The target is the bacterial small ribosomal subunit protein bS6.

Target sequence: MRQYETTFIIDPDLSEDGRGQIFEKIRTLIEKEKGLIVDFDEWGQRKLAYEIRKKTRGYYVCVNFCGSTQLVDELERTSRLDDKVMKYMTILLEDDVDVDKVKAKMAEIKKTKEEAEKKASEKDMDASDDDSADFDDTTDEEVESDKEEA

Starting binder: GPYKDLLGTPFMAQVYLQARKMLRENGLPDDPEKTFFALHEVIAKGRFKNMDDAVDLVYREVTQ

Predicted complex (target, then binder):
């Protein structure tokens, strides 16, 4: 099984629901083709460095997945036919991955995140007597970036 | 070229892939977002002669 990364540039004028329908279509296709979604990372709306389909902005999502070359062919075929997908680009990250190791790493990352959240929550409850000393933060100062630092 | 919707071509996908590999080989973070937008900048500037040149330009854009 191979590991891929496909970055999609989606029509920026879609509603959140319209975008969500495209994302569900991508997820369903990968799962139907027996792939594994490793990461589904929305980068958000960004200004394009050059126009695509006469638009100057796009909504970006980067999908990391394991699957077959047939999955990639189908993913790209359906993306090519969808007017709301302005562009897509797929790269092969790894030619032969151990799916069990990939799943274990994903589970470890999730566990570590949950433990960190639990530990932070417990620490807040136990150490609740701090910080009054800096009660009035000095955020009266206006946020003016020093533009000479370009 | 001065216009280009080169993103998504096999050539640019390979440039992106090679830049990502070069980052990993040099022990640097293989950041998809930074590398992808570096690719956009290199395409917009259009001043590369070949794939190796484009890869170097993307790598420099990420690492500066």
């Amino acid at each position: 099984m191979r590991q891929y990364e496909t970055t999609f540039i989606i029509d920026p004028d879609l509603s959140e629901d319209g975008r969500g329908q495209i994302f569900e279509k991508i997820r369903t296709l990968i799962e139907k083709e027996k792939g594994l979604i490793v990461d589904f990372d929305e980068w958000g709306q960004r200004k394009l460095a050059y126009e695509i389909r006469k638009k100057t902005r796009g909504y970006y999502v980067c999908v990391n997945f394991c699957g077959s070359t047939q999955l990639v062919d189908e993913l790209e075929r359906t993306s090519r036919l969808d007017d709301k997908v302005m562009k897509y680009m797929t790269i092969l990250l790894e030619d032969d991955v151990d799916v069990d190791k990939v799943k274990a790493k994903m589970a470890e990352i999730k566990k570590t995140k949950e433990e960190a959240e639990k530990k932070a929550s417990e620490k807040d409850m136990d150490a609740s007597d701090d910080d009054s000393a800096d009660f009035d933060d000095t955020t009266d100062e206006e946020v003016e970036s020093d533009k000479e630092e370009a | 070229g001065p216009y280009k919707d080169l993103l998504g071509t096999p050539f640019m996908a390979q440039v992106y892939l090679q830049a990502r590999k070069m980052l990993r080989e040099n022990g640097l973070p293989d950041d998809p977002e930074k590398t992808f937008f570096a690719l956009h900048e290199v395409i917009a500037k259009g001043r590369f002669k070949n794939m190796d040149d484009a890869v170097d330009l993307v790598y420099r854009e990420v690492t500066q």

All structures and binding outcomes here come from computer prediction, not from measurement.

K4W+F37I lowers predicted affinity, so the starting binder remains the template. Phe37, on the binder's third helix, lies against the target's Trp43, Arg46 and Tyr60, whereas isoleucine keeps only Arg46. Trp4, in the first helix, finds no lasting contact, and the pose shifts. Losing the ring at 37 is a plausible cause, though neither edit is tested alone.

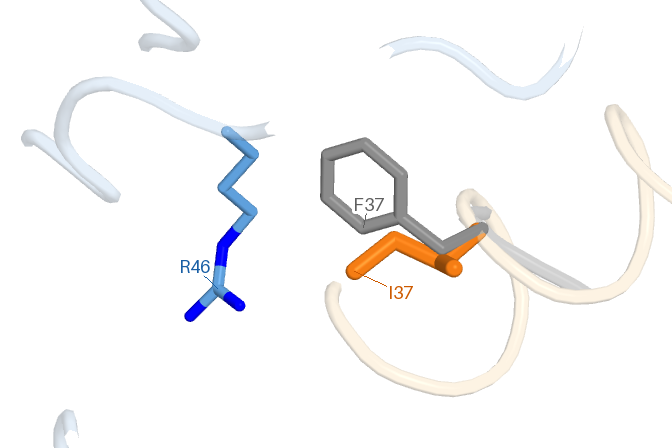
F37I beside target Arg46, with the old side chain gray, the new one orange and target residues blue. Dashes in these pictures mark polar contacts in a single prediction; the discussion ignores those that don't recur across predictions.

L7F+E33Q leaves predicted affinity about the same and is not kept. In the binder's first loop, position 7 trades a backbone hydrogen bond to target Tyr50 for packing against Ile9 and Lys87. On the third helix, Gln33 still meets target Trp43 but gives up the salt bridge to Arg46. Gains and losses may cancel.

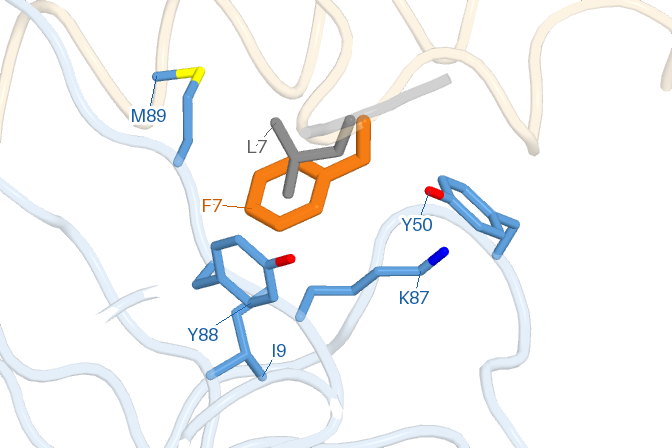
L7F with target Ile9, Tyr50 and Lys87.

G8F+A44M raises predicted affinity and becomes the template. Loop residue Gly8 only grazes the target, but phenylalanine reaches Ile9, Lys87 and Met89 on its strands. Met44, on the third helix, keeps alanine's contact with target Ala49. The binder's Leu7 and Met12 also settle against Tyr50 and Met89, respectively, while its Ile43 leaves Tyr50. Added nonpolar burial probably explains the gain.

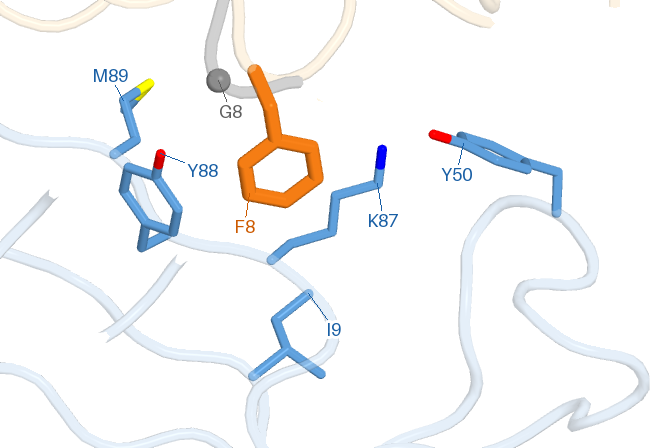
G8F with target Ile9, Lys87 and Met89.

With Y16H+E33D, predicted affinity is much lower. Tyr16, on the binder's second helix, hydrogen-bonds to target Glu5 and rests on Met89 and Ile91. The shorter histidine retains only Ile91. Since Asp33 preserves both the Trp43 contact and the Arg46 salt bridge, suspicion falls mainly on losing the tyrosine.

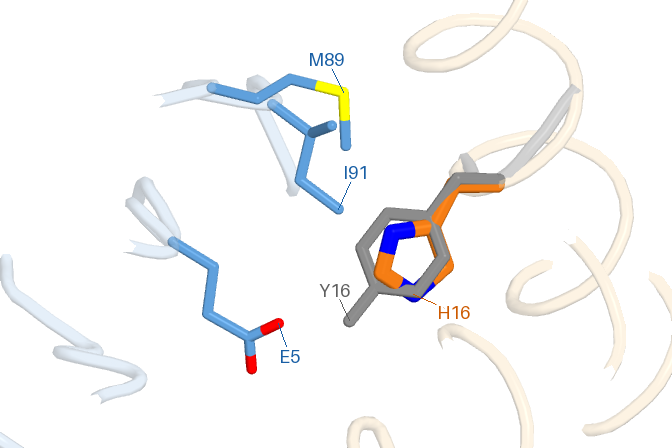
Y16H with target Glu5, Met89 and Ile91.

F8G+E33M sharply lowers predicted affinity, and no reliable pose emerges. The edits remove the ring that covers target Ile9, Lys87 and Met89, along with the charge that pairs with Arg46. The starting binder docks with Gly8, so the missing ring alone may not explain a drop this severe.

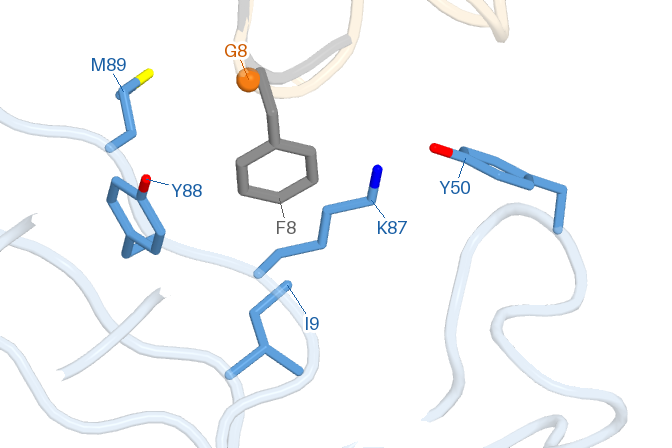
F8G with target Ile9, Lys87 and Met89.

For E33Q+F36G, predicted affinity is far lower, again without a trustworthy pose. Phe36, on the third helix, spans target Thr7, Trp43, Tyr60 and Met89. Glycine offers that surface no side chain and tends to destabilize helices. Because E33Q was tolerated alongside L7F, F36G is the likelier culprit.

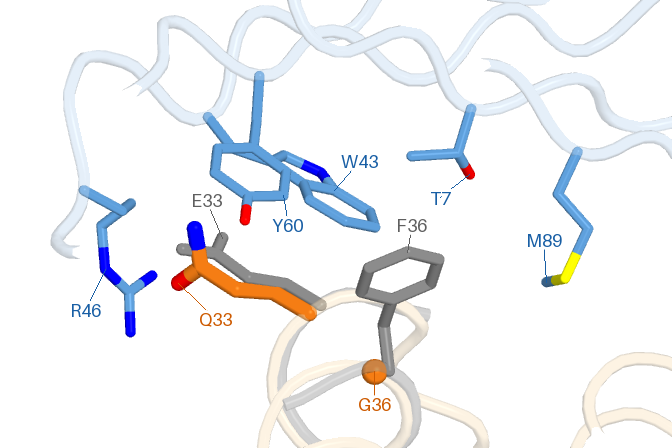
F36G and E33Q with target Thr7, Trp43, Arg46, Tyr60 and Met89.

F36Y+F37L gives a much lower predicted affinity. Tyr36 keeps all the partners of Phe36, but Leu37 no longer holds target Trp43, Arg46 or Tyr60. Together with the isoleucine variant, this suggests that 37 needs a broad aromatic face, although burying the new hydroxyl at 36 could also cost something.

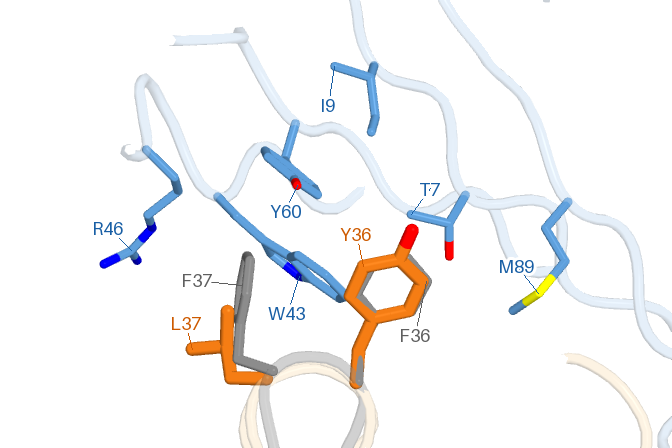
F36Y and F37L with target Thr7, Trp43, Arg46, Tyr60 and Met89.

Predicted affinity is essentially unchanged by F36L+M44F, so the template stays. Leu36 holds target Trp43 and Tyr60 but loses Thr7 and Met89. Phe44 adds Tyr50 to its Ala49 contact, and the binder's Phe8 picks up Thr7 and Tyr88, while a few other contacts lapse. A smaller hydrophobe at 36 seems workable, perhaps because its neighbors compensate.

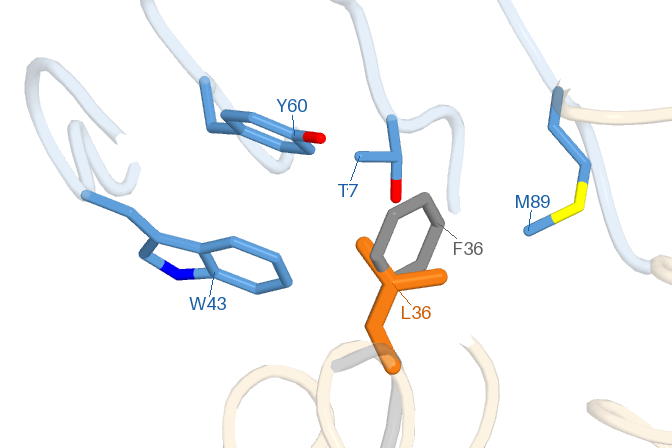
F36L with target Thr7, Trp43, Tyr60 and Met89.

K4E+L7P brings a steep fall in predicted affinity. The binder's Lys4 and Leu7 both lean on target Tyr50, and neither replacement does. The pose shifts, and new hydrogen bonds from binder Asp5 and Leu6 apparently fail to make up the loss. Proline may also force the loop into a less suitable shape.

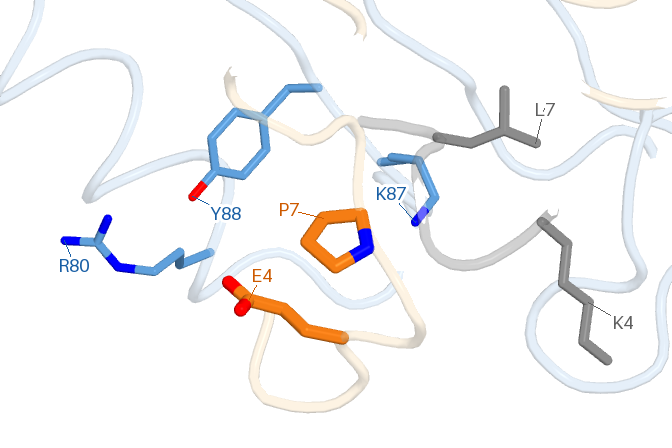
K4E and L7P with target Arg80, Lys87 and Tyr88.

With M22R+H40E, predicted affinity is much higher, and this variant becomes the template. Position 22, on the second helix, makes no stable target contact before or after. On the third helix, Glu40 keeps histidine's contact with target Ala49 and adds a hydrogen bond to Tyr60. A carboxylate is a good acceptor for a tyrosine hydroxyl, making this the likely source of the gain, though Arg22 could help indirectly.

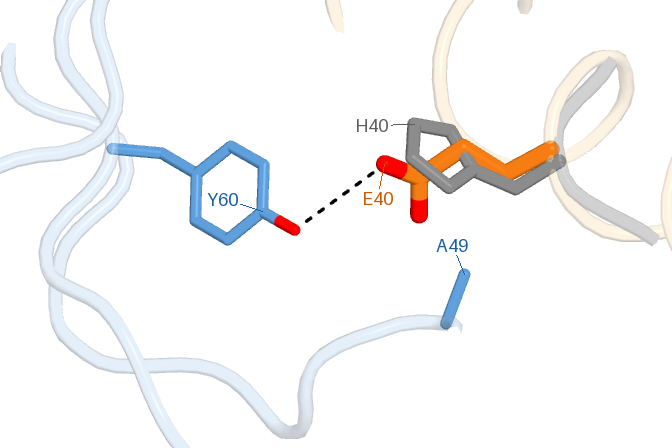
H40E with target Ala49 and Tyr60.

L17M+E33L makes no real difference to predicted affinity and is left behind. On the second helix, Met17 packs against target Ile91 and Leu92, which leucine only brushes. Leu33 stays on target Trp43, losing the Arg46 salt bridge but also the nearby like charge of Asp41. That offset may be why the bridge looks dispensable here.

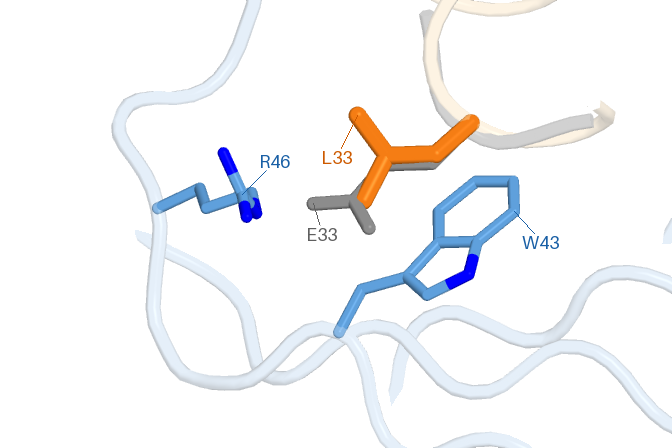
E33L with target Trp43 and Arg46.

Predicted affinity drops heavily with E40F+M44R. Phe40 touches target Ala49 and Tyr60 but cannot form the hydrogen bond, and Arg44 largely loses methionine's contact with Ala49. Bulk at 40 appears to be a poor substitute for an acceptor, though a charge beside that small nonpolar residue may share the blame.

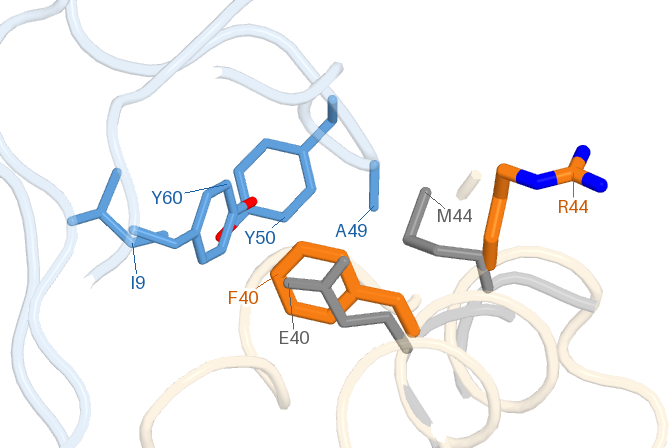
E40F and M44R with target Ile9, Ala49, Tyr50 and Tyr60.

F8R+F36E leaves predicted affinity far lower, and the binder cannot be placed with confidence. Both edits put charges where rings covered largely nonpolar surface, including target Met89. Stripping water from those charges is probably too costly, and Arg8 would also face the target's positive Lys87.

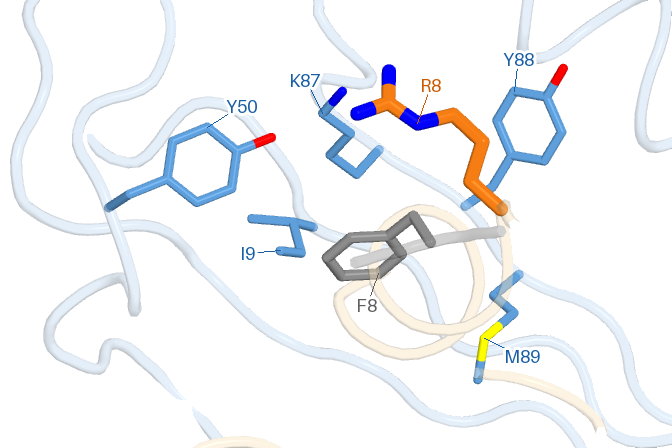
F8R with target Ile9, Lys87 and Met89.

M12T+E40K also lowers predicted affinity greatly. Met12, on the second helix, lies on target Met89, which the shorter threonine scarcely reaches. Lys40 stays by Ala49 but swaps the Tyr60 hydrogen bond for one to the backbone of target Lys47. The pose shifts and binder Tyr16 leaves Met89, so both sites may contribute.

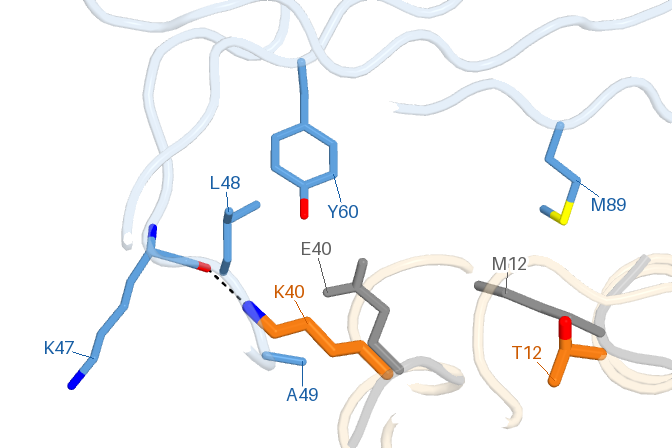
E40K and M12T with target Lys47, Ala49, Tyr60 and Met89.

For M12V+E40D, predicted affinity is well below the template's. Valine is nonpolar but, like threonine, hardly meets target Met89. Aspartate keeps the charge at 40 but, one carbon shorter, misses Tyr60 and only skims Ala49. Reach seems to matter as well as chemistry, although the two effects cannot be separated.

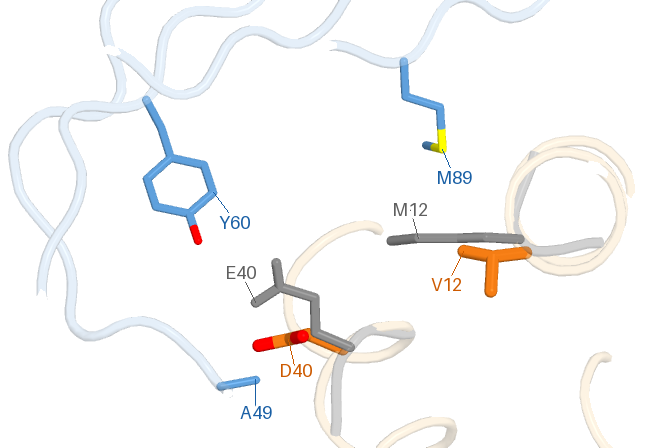
E40D and M12V with target Ala49, Tyr60 and Met89.

M12Q+F36E produces a large loss of predicted affinity and no dependable pose. Two nonpolar contacts with target Met89 give way to polar side chains. Both variants containing Glu36 fail to dock convincingly, which fits a poor tolerance for charge there and leaves the effect of Gln12 unclear.

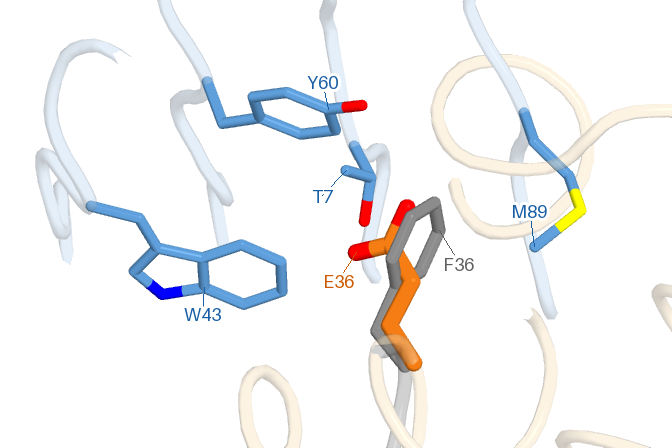
F36E with target Thr7, Trp43, Tyr60 and Met89.

The best design overall is the template carrying G8F+M22R+H40E+A44M. Its modelled interface is confident, and its predicted affinity is much higher than the starting binder's.

Final binder: GPYKDLLFTPFMAQVYLQARKRLRENGLPDDPEKTFFALEEVIMKGRFKNMDDAVDLVYREVTQ

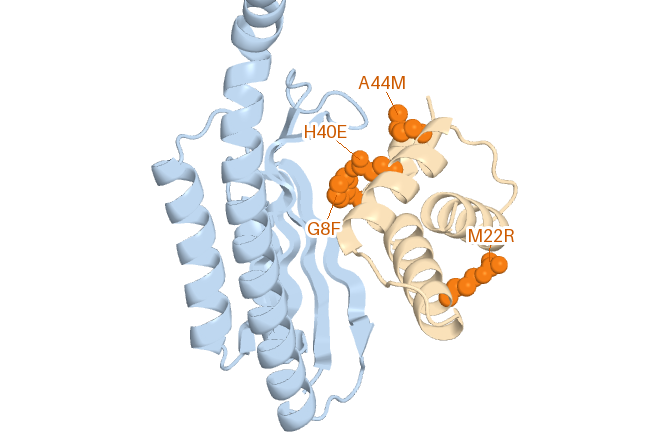
The final complex, with the target pale blue, the binder pale orange and the side chains that differ from the start as orange spheres.

The predictions favor a binder that covers the target's strands with nonpolar side chains: phenylalanine at 8 for Ile9, Lys87 and Met89, a long residue such as methionine at 12 for Met89, phenylalanine or possibly leucine at 36, and an aromatic ring at 37 for Trp43, Arg46 and Tyr60. Lys4 and Leu7 cover target Tyr50, while methionine or phenylalanine at 44 suits Ala49.

The favored polar contacts run from binder Tyr16 and Arg20 to target Glu5, and from binder Glu40 to target Tyr60. The salt bridge at 33 looks more negotiable. Since the edits come in pairs, single-position preferences remain inferences, but the predictions argue against glycine or charge at 8 and 36, proline at 7, short branched residues at 12, aliphatic residues at 37, arginine at 44, and replacements at 16 or 40 that lose their hydrogen bonds to Glu5 or Tyr60.